# Side-chain swaps in a minibinder against a DUF551 protein

The target, a DUF551 domain-containing protein: MADWIKCSERMPFTINDVEVFESVEVLVTDGKRVTVTDCNAGIRPASSNDFWCAFSEYGAMYPKVITHWQPLPEPPQE

The starting minibinder, 87 residues long: MRRLFRRFSRLMRLRQRVVRRSGSPRAQELAQAILALAQEFMALFFAPGGAREFDFEALESSPEAQREARRLYRRMSELMRELEAEA

Structure prediction before any mutation:
Amino acid sequence: MADWIKCSERMPFTINDVEVFESVEVLVTDGKRVTVTDCNAGIRPASSNDFWCAFSEYGAMYPKVITHWQPLPEPPQE
Amino acid sequence: MRRLFRRFSRLMRLRQRVVRRSGSPRAQELAQAILALAQEFMALFFAPGGAREFDFEALESSPEAQREARRLYRRMSELMRELEAEA
């Protein structure tokens, strides 16, 4: 059973995980509901190599700030 | 525009999965072409002057930027279909 990860402690990507753009589906929560959303990350083009990492607002907690996330489990093997 | 960015994110995940399955030179060329367009696409969503937040509001008030974002997404989608056919 995976533990919830505080977004304030760790996000799904760090600057070392991303070249241009990366995305992963994760479970997220605002403490009241759980849903699946995308976490996207990248390096800003043509600028000072600014790393960014954010959850998609659409399909997730709207307009709430997500507080925790965890990886999606793999599907059952069959 | 938020919905378009979500479609873009899903396209990029699919690109990554397909490239992992195929090592052909054609698939790699298509994947790199999509990545180059992705950089242009993302540049439309960043605020001028290096702000860290996406500026969906500024993009939504510029019909020219919206046309370009949709054009870039369409082109990436076309290349993605070719990439899927290669795998």

The site lay mostly on the target's strands and loops. The binder's first helix ran past target Phe21, Ser23, Asp38, Asn40 and Tyr58. Its second helix covered Val20 and, with the following loop, reached Arg44, Pro45 and Trp52.

All structures and binding outcomes here came from computation, not measurement. Each candidate was compared with the parent, the best design up to that point.

## L35V + F54W

Carrying L35V + F54W, the binder was predicted to attach less firmly. In the parent, Leu35 in helix 2 had rested against target Val20, and loop residue Phe54 against target Trp52. The candidate had no reliable pose, so a valine too short to reach and a tryptophan too large to fit both remained possible causes.

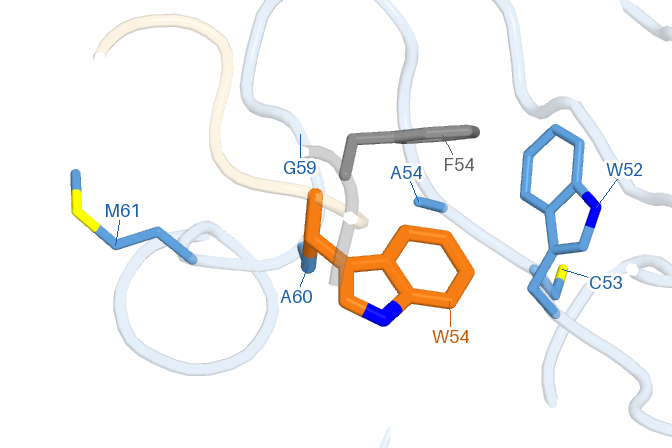
F54W near target Trp52 and Met61, with the old side chain gray, the new one orange and target residues blue. Only one of the repeated predictions is pictured each time, with dashes for its possible hydrogen bonds; only those that persist from model to model count as bonds in the text.

## R13Y

My reading of the prediction was that R13Y weakened binding greatly. Arg13, in helix 1, had lain against target Ser23, hydrogen-bonded to it and formed a salt bridge with Asp38. Tyrosine has no positive charge to offer that carboxylate, which may be why no convincing pose emerged.

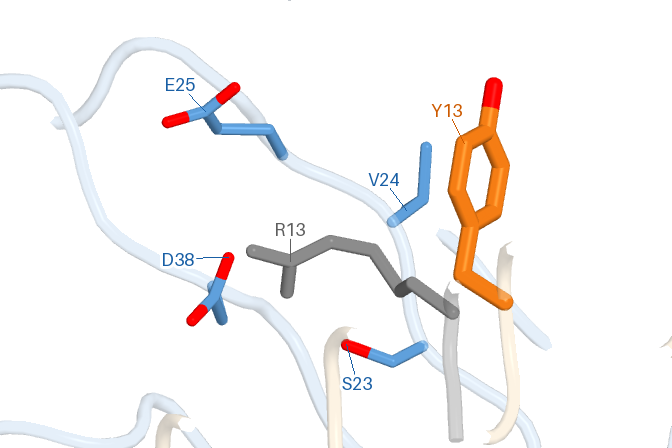
R13Y beside target Ser23, Val24, Glu25 and Asp38.

## R10L

R10L was likely a wash for predicted binding. Neither arginine nor leucine at this helix 1 position touched the target consistently, so there was apparently little to lose or gain.

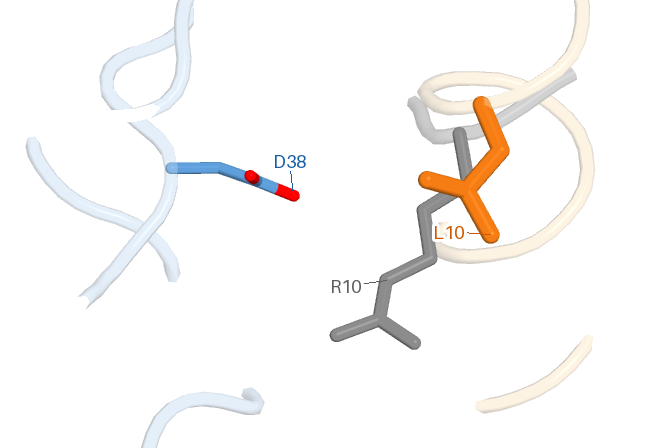
R10L with target Asp38.

## R6Y + Q39K

For R6Y + Q39K, the computed call was binding about level with the parent. Tyr6 in helix 1 leaned on target Tyr58 as the arginine had, and Lys39 in helix 2 took over the glutamine's contact with Val20. Both can present a broad or long carbon surface, which perhaps sufficed. Binder Arg52 stopped lying against target Arg44, and the parent was retained.

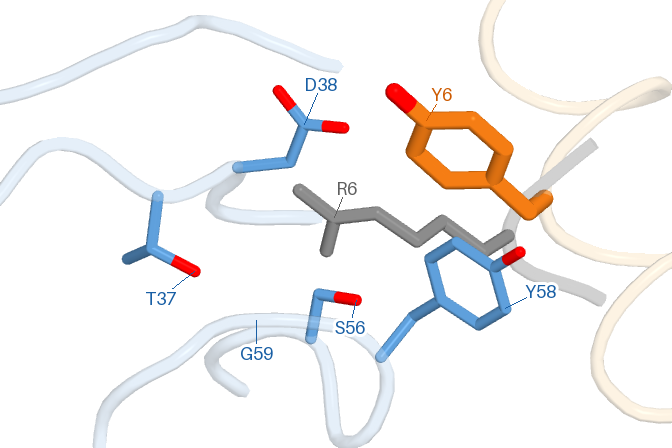
R6Y near target Asp38, Ser56 and Tyr58.

## M42A

Next came M42A, which diminished predicted binding. Met42 had reached from helix 2 to both Val20 and Phe21 of the target. Alanine probably left that hydrophobic patch poorly covered, although the model gave no dependable pose in which to check.

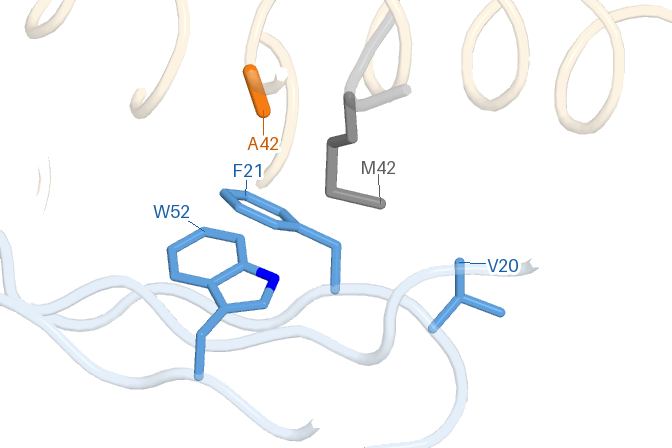
M42A facing target Val20, Phe21 and Trp52.

## A51G + R52W

For this binder, A51G + R52W was roughly neutral in the prediction. Gly51 kept the loop's backbone hydrogen bond to target Arg44, which needs no side chain. The binder's new Trp52 gave up the arginine's backbone bond and contact with Arg44 and settled against the target's own Trp52, seemingly an even trade.

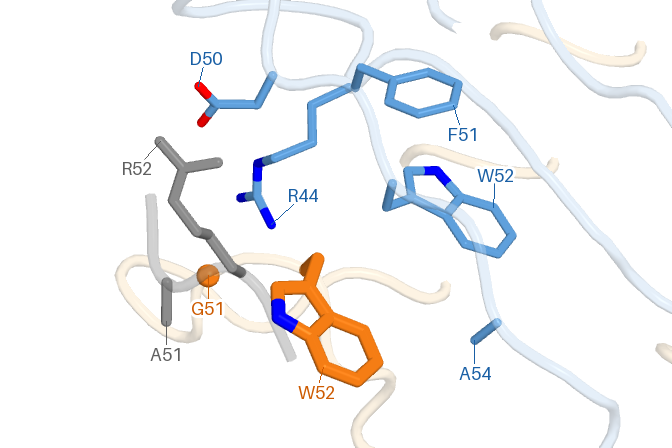
A51G + R52W near target Arg44, Phe51 and Trp52.

## G50K + R52L

With G50K + R52L, the binder was expected to hold about as firmly as before. Gly50 had only grazed target Arg44, whereas Lys50 made a backbone hydrogen bond to it. Leu52 lost its own backbone bond there but touched both Arg44 and target Trp52, while binder Phe46 slipped off Pro45. The loop appeared able to rearrange its contacts at little cost.

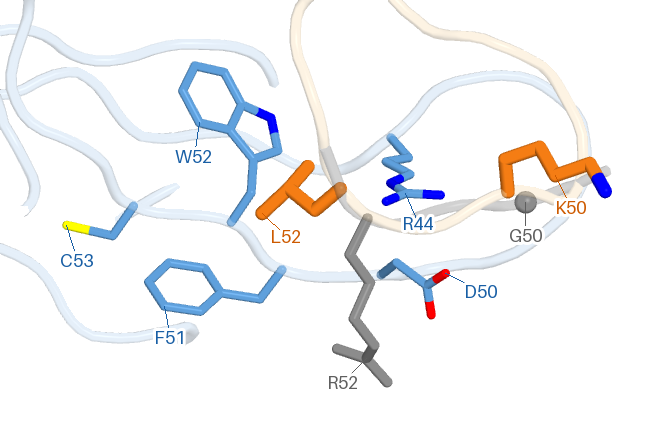
G50K + R52L near target Arg44, Asp50 and Trp52.

## R13D

I took from the model that R13D weakened binding severely. The swap replaced the arginine that had paired with target Asp38 by a short acid, with target Glu25 also nearby. No credible pose remained, and charge repulsion plausibly compounded the loss of the salt bridge.

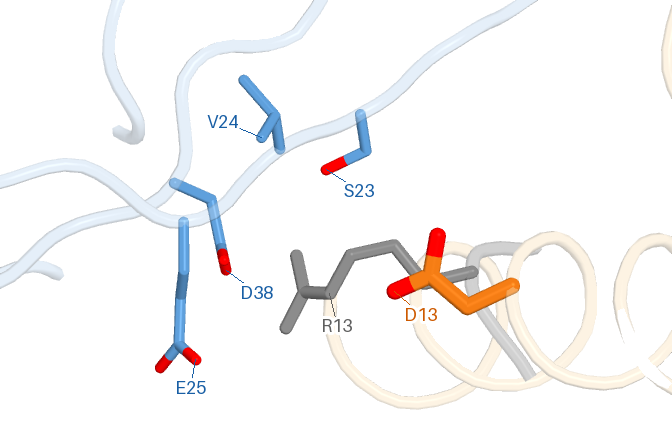
R13D beside target Ser23, Glu25 and Asp38.

## R6A + S9I

R6A + S9I was a large predicted setback. In helix 1, Arg6 had lain along target Tyr58, and Ser9 had sat against Phe21 while hydrogen-bonding to Asn40. Alanine offers little surface, and isoleucine puts branched bulk in place of a hydroxyl. Either could have mattered, and the uncertain pose did not separate them.

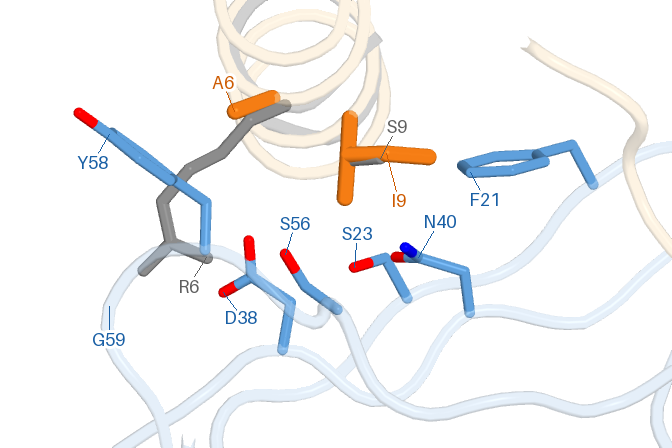
R6A + S9I laid onto the earlier design's pose, near target Phe21, Asn40 and Tyr58.

## L35I + A51V

The call on L35I + A51V was weaker computed binding, with no trustworthy pose. Leu35 had met target Val20, and Ala51 had bonded through its backbone to Arg44. Both replacements branch at the beta carbon, which could have disturbed the fit of helix 2 or the shape of the loop. As with L35V, a second swap kept me from blaming position 35.

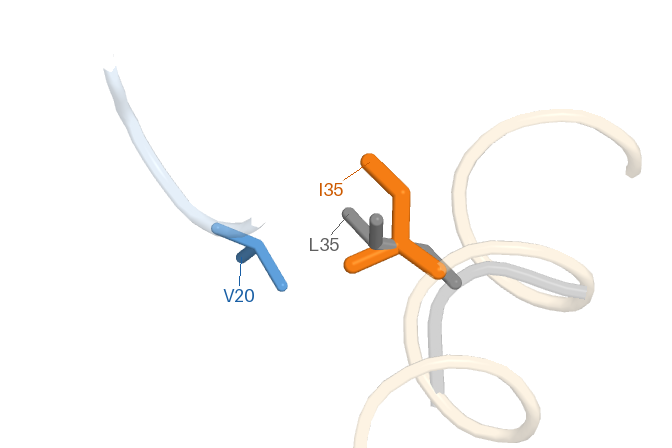
L35I opposite target Val20.

## F5Y + F46Y

Here F5Y + F46Y was examined, and it enhanced predicted binding. Tyr5 in helix 1 stayed against target Phe21 and added a hydrogen bond to Asn40. Tyr46 in helix 2 kept the contacts with target Arg44, Pro45 and Trp52, and added hydrogen bonds to Trp52 and the Ile43 backbone.

Binder Arg2 lost its salt bridge to Glu57, and binder Gln16 its hydrogen bond to Glu22. Keeping the rings while giving nearby polar groups a hydroxyl presumably outweighed this, though neither swap could be credited alone. This candidate became the parent.

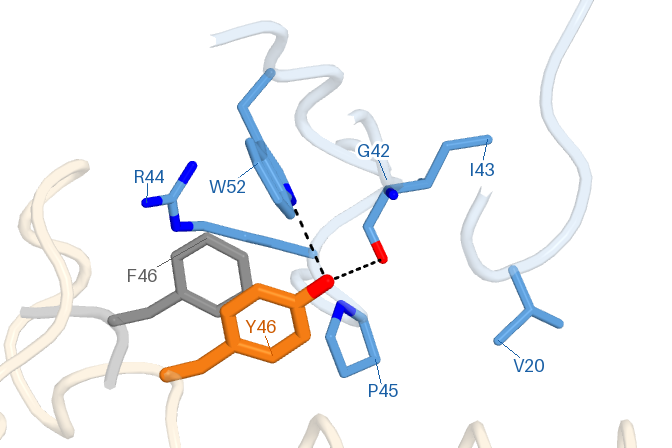
F46Y among target Ile43, Arg44, Pro45 and Trp52.

## A51N

For the new parent, A51N helped modelled binding and was carried forward. Asn51 made the same backbone hydrogen bond to target Arg44 as alanine had. Nearby, binder Glu53 left target Ala60 and approached the like-charged Glu57. These contacts did not explain the gain.

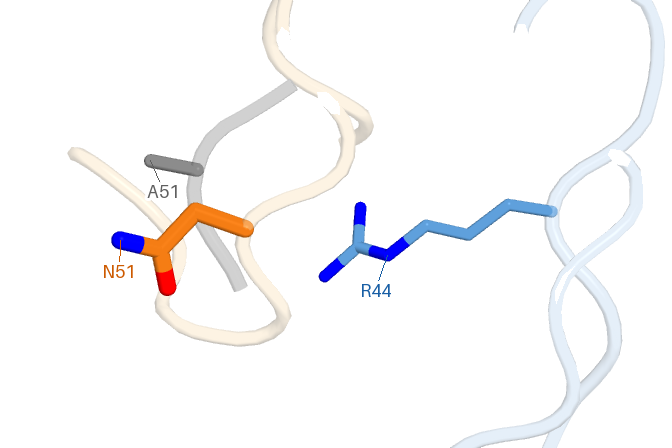
A51N next to target Arg44.

## A47K + R52A

Bearing A47K + R52A, the binder was computed to attach less firmly. Lys47 made a backbone hydrogen bond to target Arg44, which alanine had merely brushed. Ala52 still touched target Trp52 but lost its backbone bond to Arg44. Further off, binder Ser9 gained a bond to Asn40, and Tyr5 lost contact with Tyr58. Since tryptophan and leucine had been tolerated at 52 in other pairs, lost bulk was a possible but unproven cause.

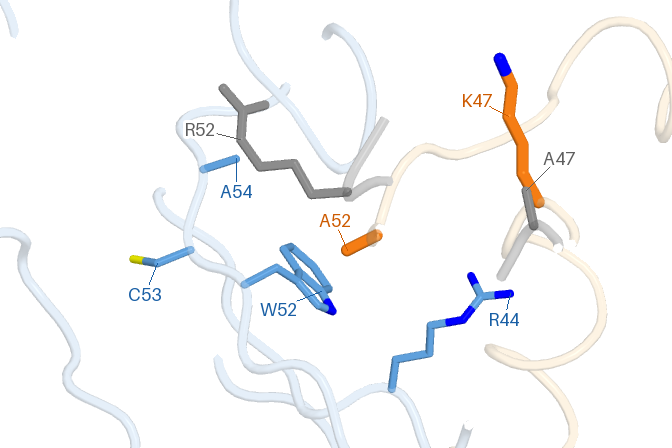
A47K + R52A near target Arg44, Trp52 and Ala54.

## R13I

By my reading, R13I weakened predicted binding. Isoleucine still rested on target Ser23 and Val24, but lost the Ser23 hydrogen bond, the Glu25 contact and the Asp38 salt bridge. Binder Arg10 picked up a salt bridge to Glu25, and Ser9 bonded to Ser23 and Asn40, without making up the difference. Together with tyrosine and aspartate, this suggested that position 13 needed arginine's charge and reach.

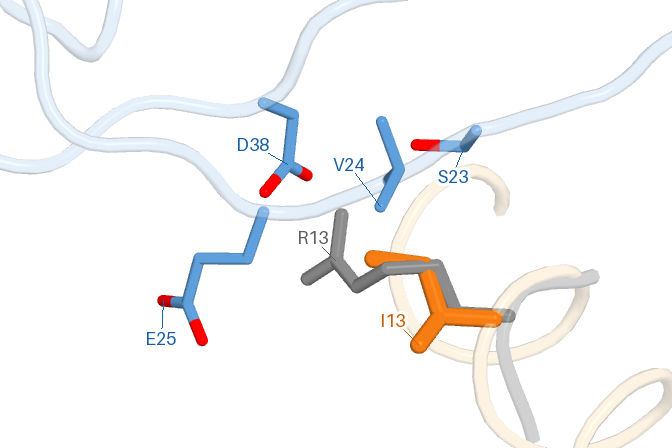
R13I beside target Ser23, Val24, Glu25 and Asp38.

## M12Q

M12Q was likely an improvement in modelled binding, and it passed into the parent. Gln12 in helix 1 lay against target Phe21 much as methionine had. Binder Arg15 gained a hydrogen bond to the Phe21 backbone and a salt bridge to Glu22, and Ser9 bonded to Asn40, while Leu35 lost touch with Glu19. A polar side chain of similar length may have let these neighbors settle more favorably.

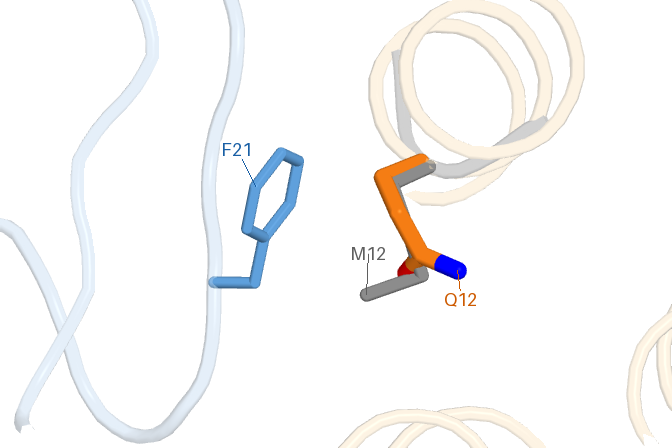
M12Q against target Phe21.

## Y46K

On Y46K, the prediction called binding far weaker than the parent's. Tyr46 had nestled among target Ile43, Arg44, Pro45 and Trp52, hydrogen-bonding to the last. Lysine held no lasting contact, probably because it lacked the ring and brought a positive charge near Arg44. The pose shifted: binder Met42 met Val20, Ala47 and Gly50 engaged Arg44, and Phe56 left Glu57.

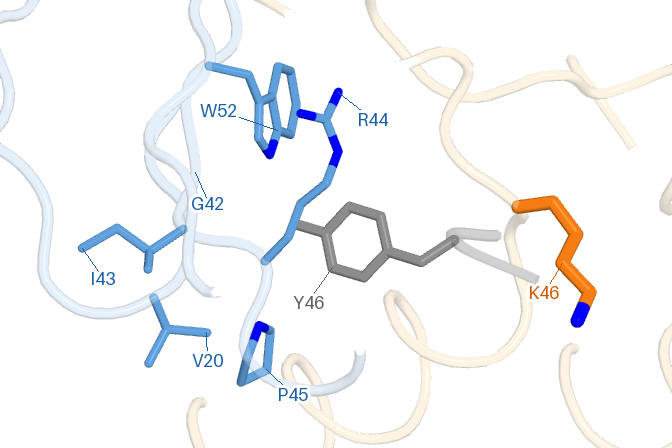
Y46K among target Ile43, Arg44, Pro45 and Trp52.

## R6Q

Then came R6Q, and computed binding was diminished by it. Glutamine lost the arginine's contact with target Tyr58 and only skimmed Ser56. Binder Glu53 moved away from the like-charged Glu57, but that did not compensate. Tyrosine had kept the Tyr58 contact in a neutral pair of swaps, so reach and flat surface seemed to count for more than charge.

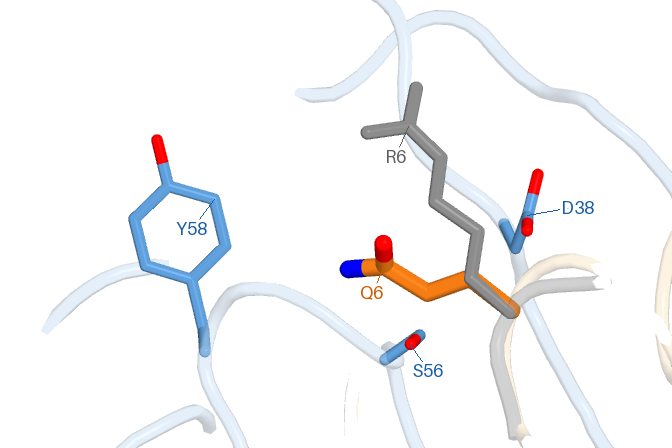
R6Q near target Asp38, Ser56 and Tyr58.

## The resulting design

The best design carried F5Y + M12Q + F46Y + A51N. It had a confidently modelled interface and was predicted to bind far better than the start.

Its sequence: MRRLYRRFSRLQRLRQRVVRRSGSPRAQELAQAILALAQEFMALFYAPGGNREFDFEALESSPEAQREARRLYRRMSELMRELEAEA

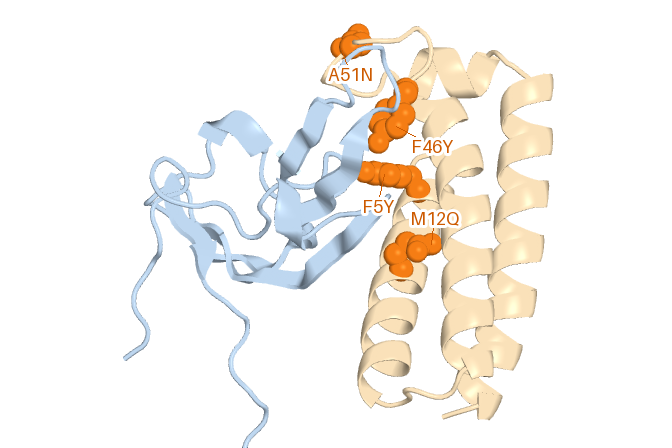
The whole final complex, with the target pale blue, the binder pale orange and side chains that differ from the start as orange spheres.

## What this target wants

The predictions favored a helix wrapped around target Phe21 by binder Tyr5, Phe8, Ser9 and Gln12, with Met42 joining from helix 2 and Leu35 covering Val20. Polar partners bordered this patch: hydroxyls at binder positions 5 and 9 for target Asn40, Arg13 for Ser23 and Asp38, and Arg15 for Glu22. Position 6 appeared to need a long or aromatic side chain to reach target Tyr58.

At the other end, the models favored an aromatic ring at 46, with tyrosine also able to hydrogen-bond to target Trp52. Asparagine was preferred at 51 for unclear reasons, while position 10 and parts of the loop tolerated change.

The predictions argued most strongly against replacing Arg13, putting lysine at 46, or combining alanine at 6 with isoleucine at 9. They also disfavored shortening Met42 or Arg6 and, less certainly, beta-branched residues at 35.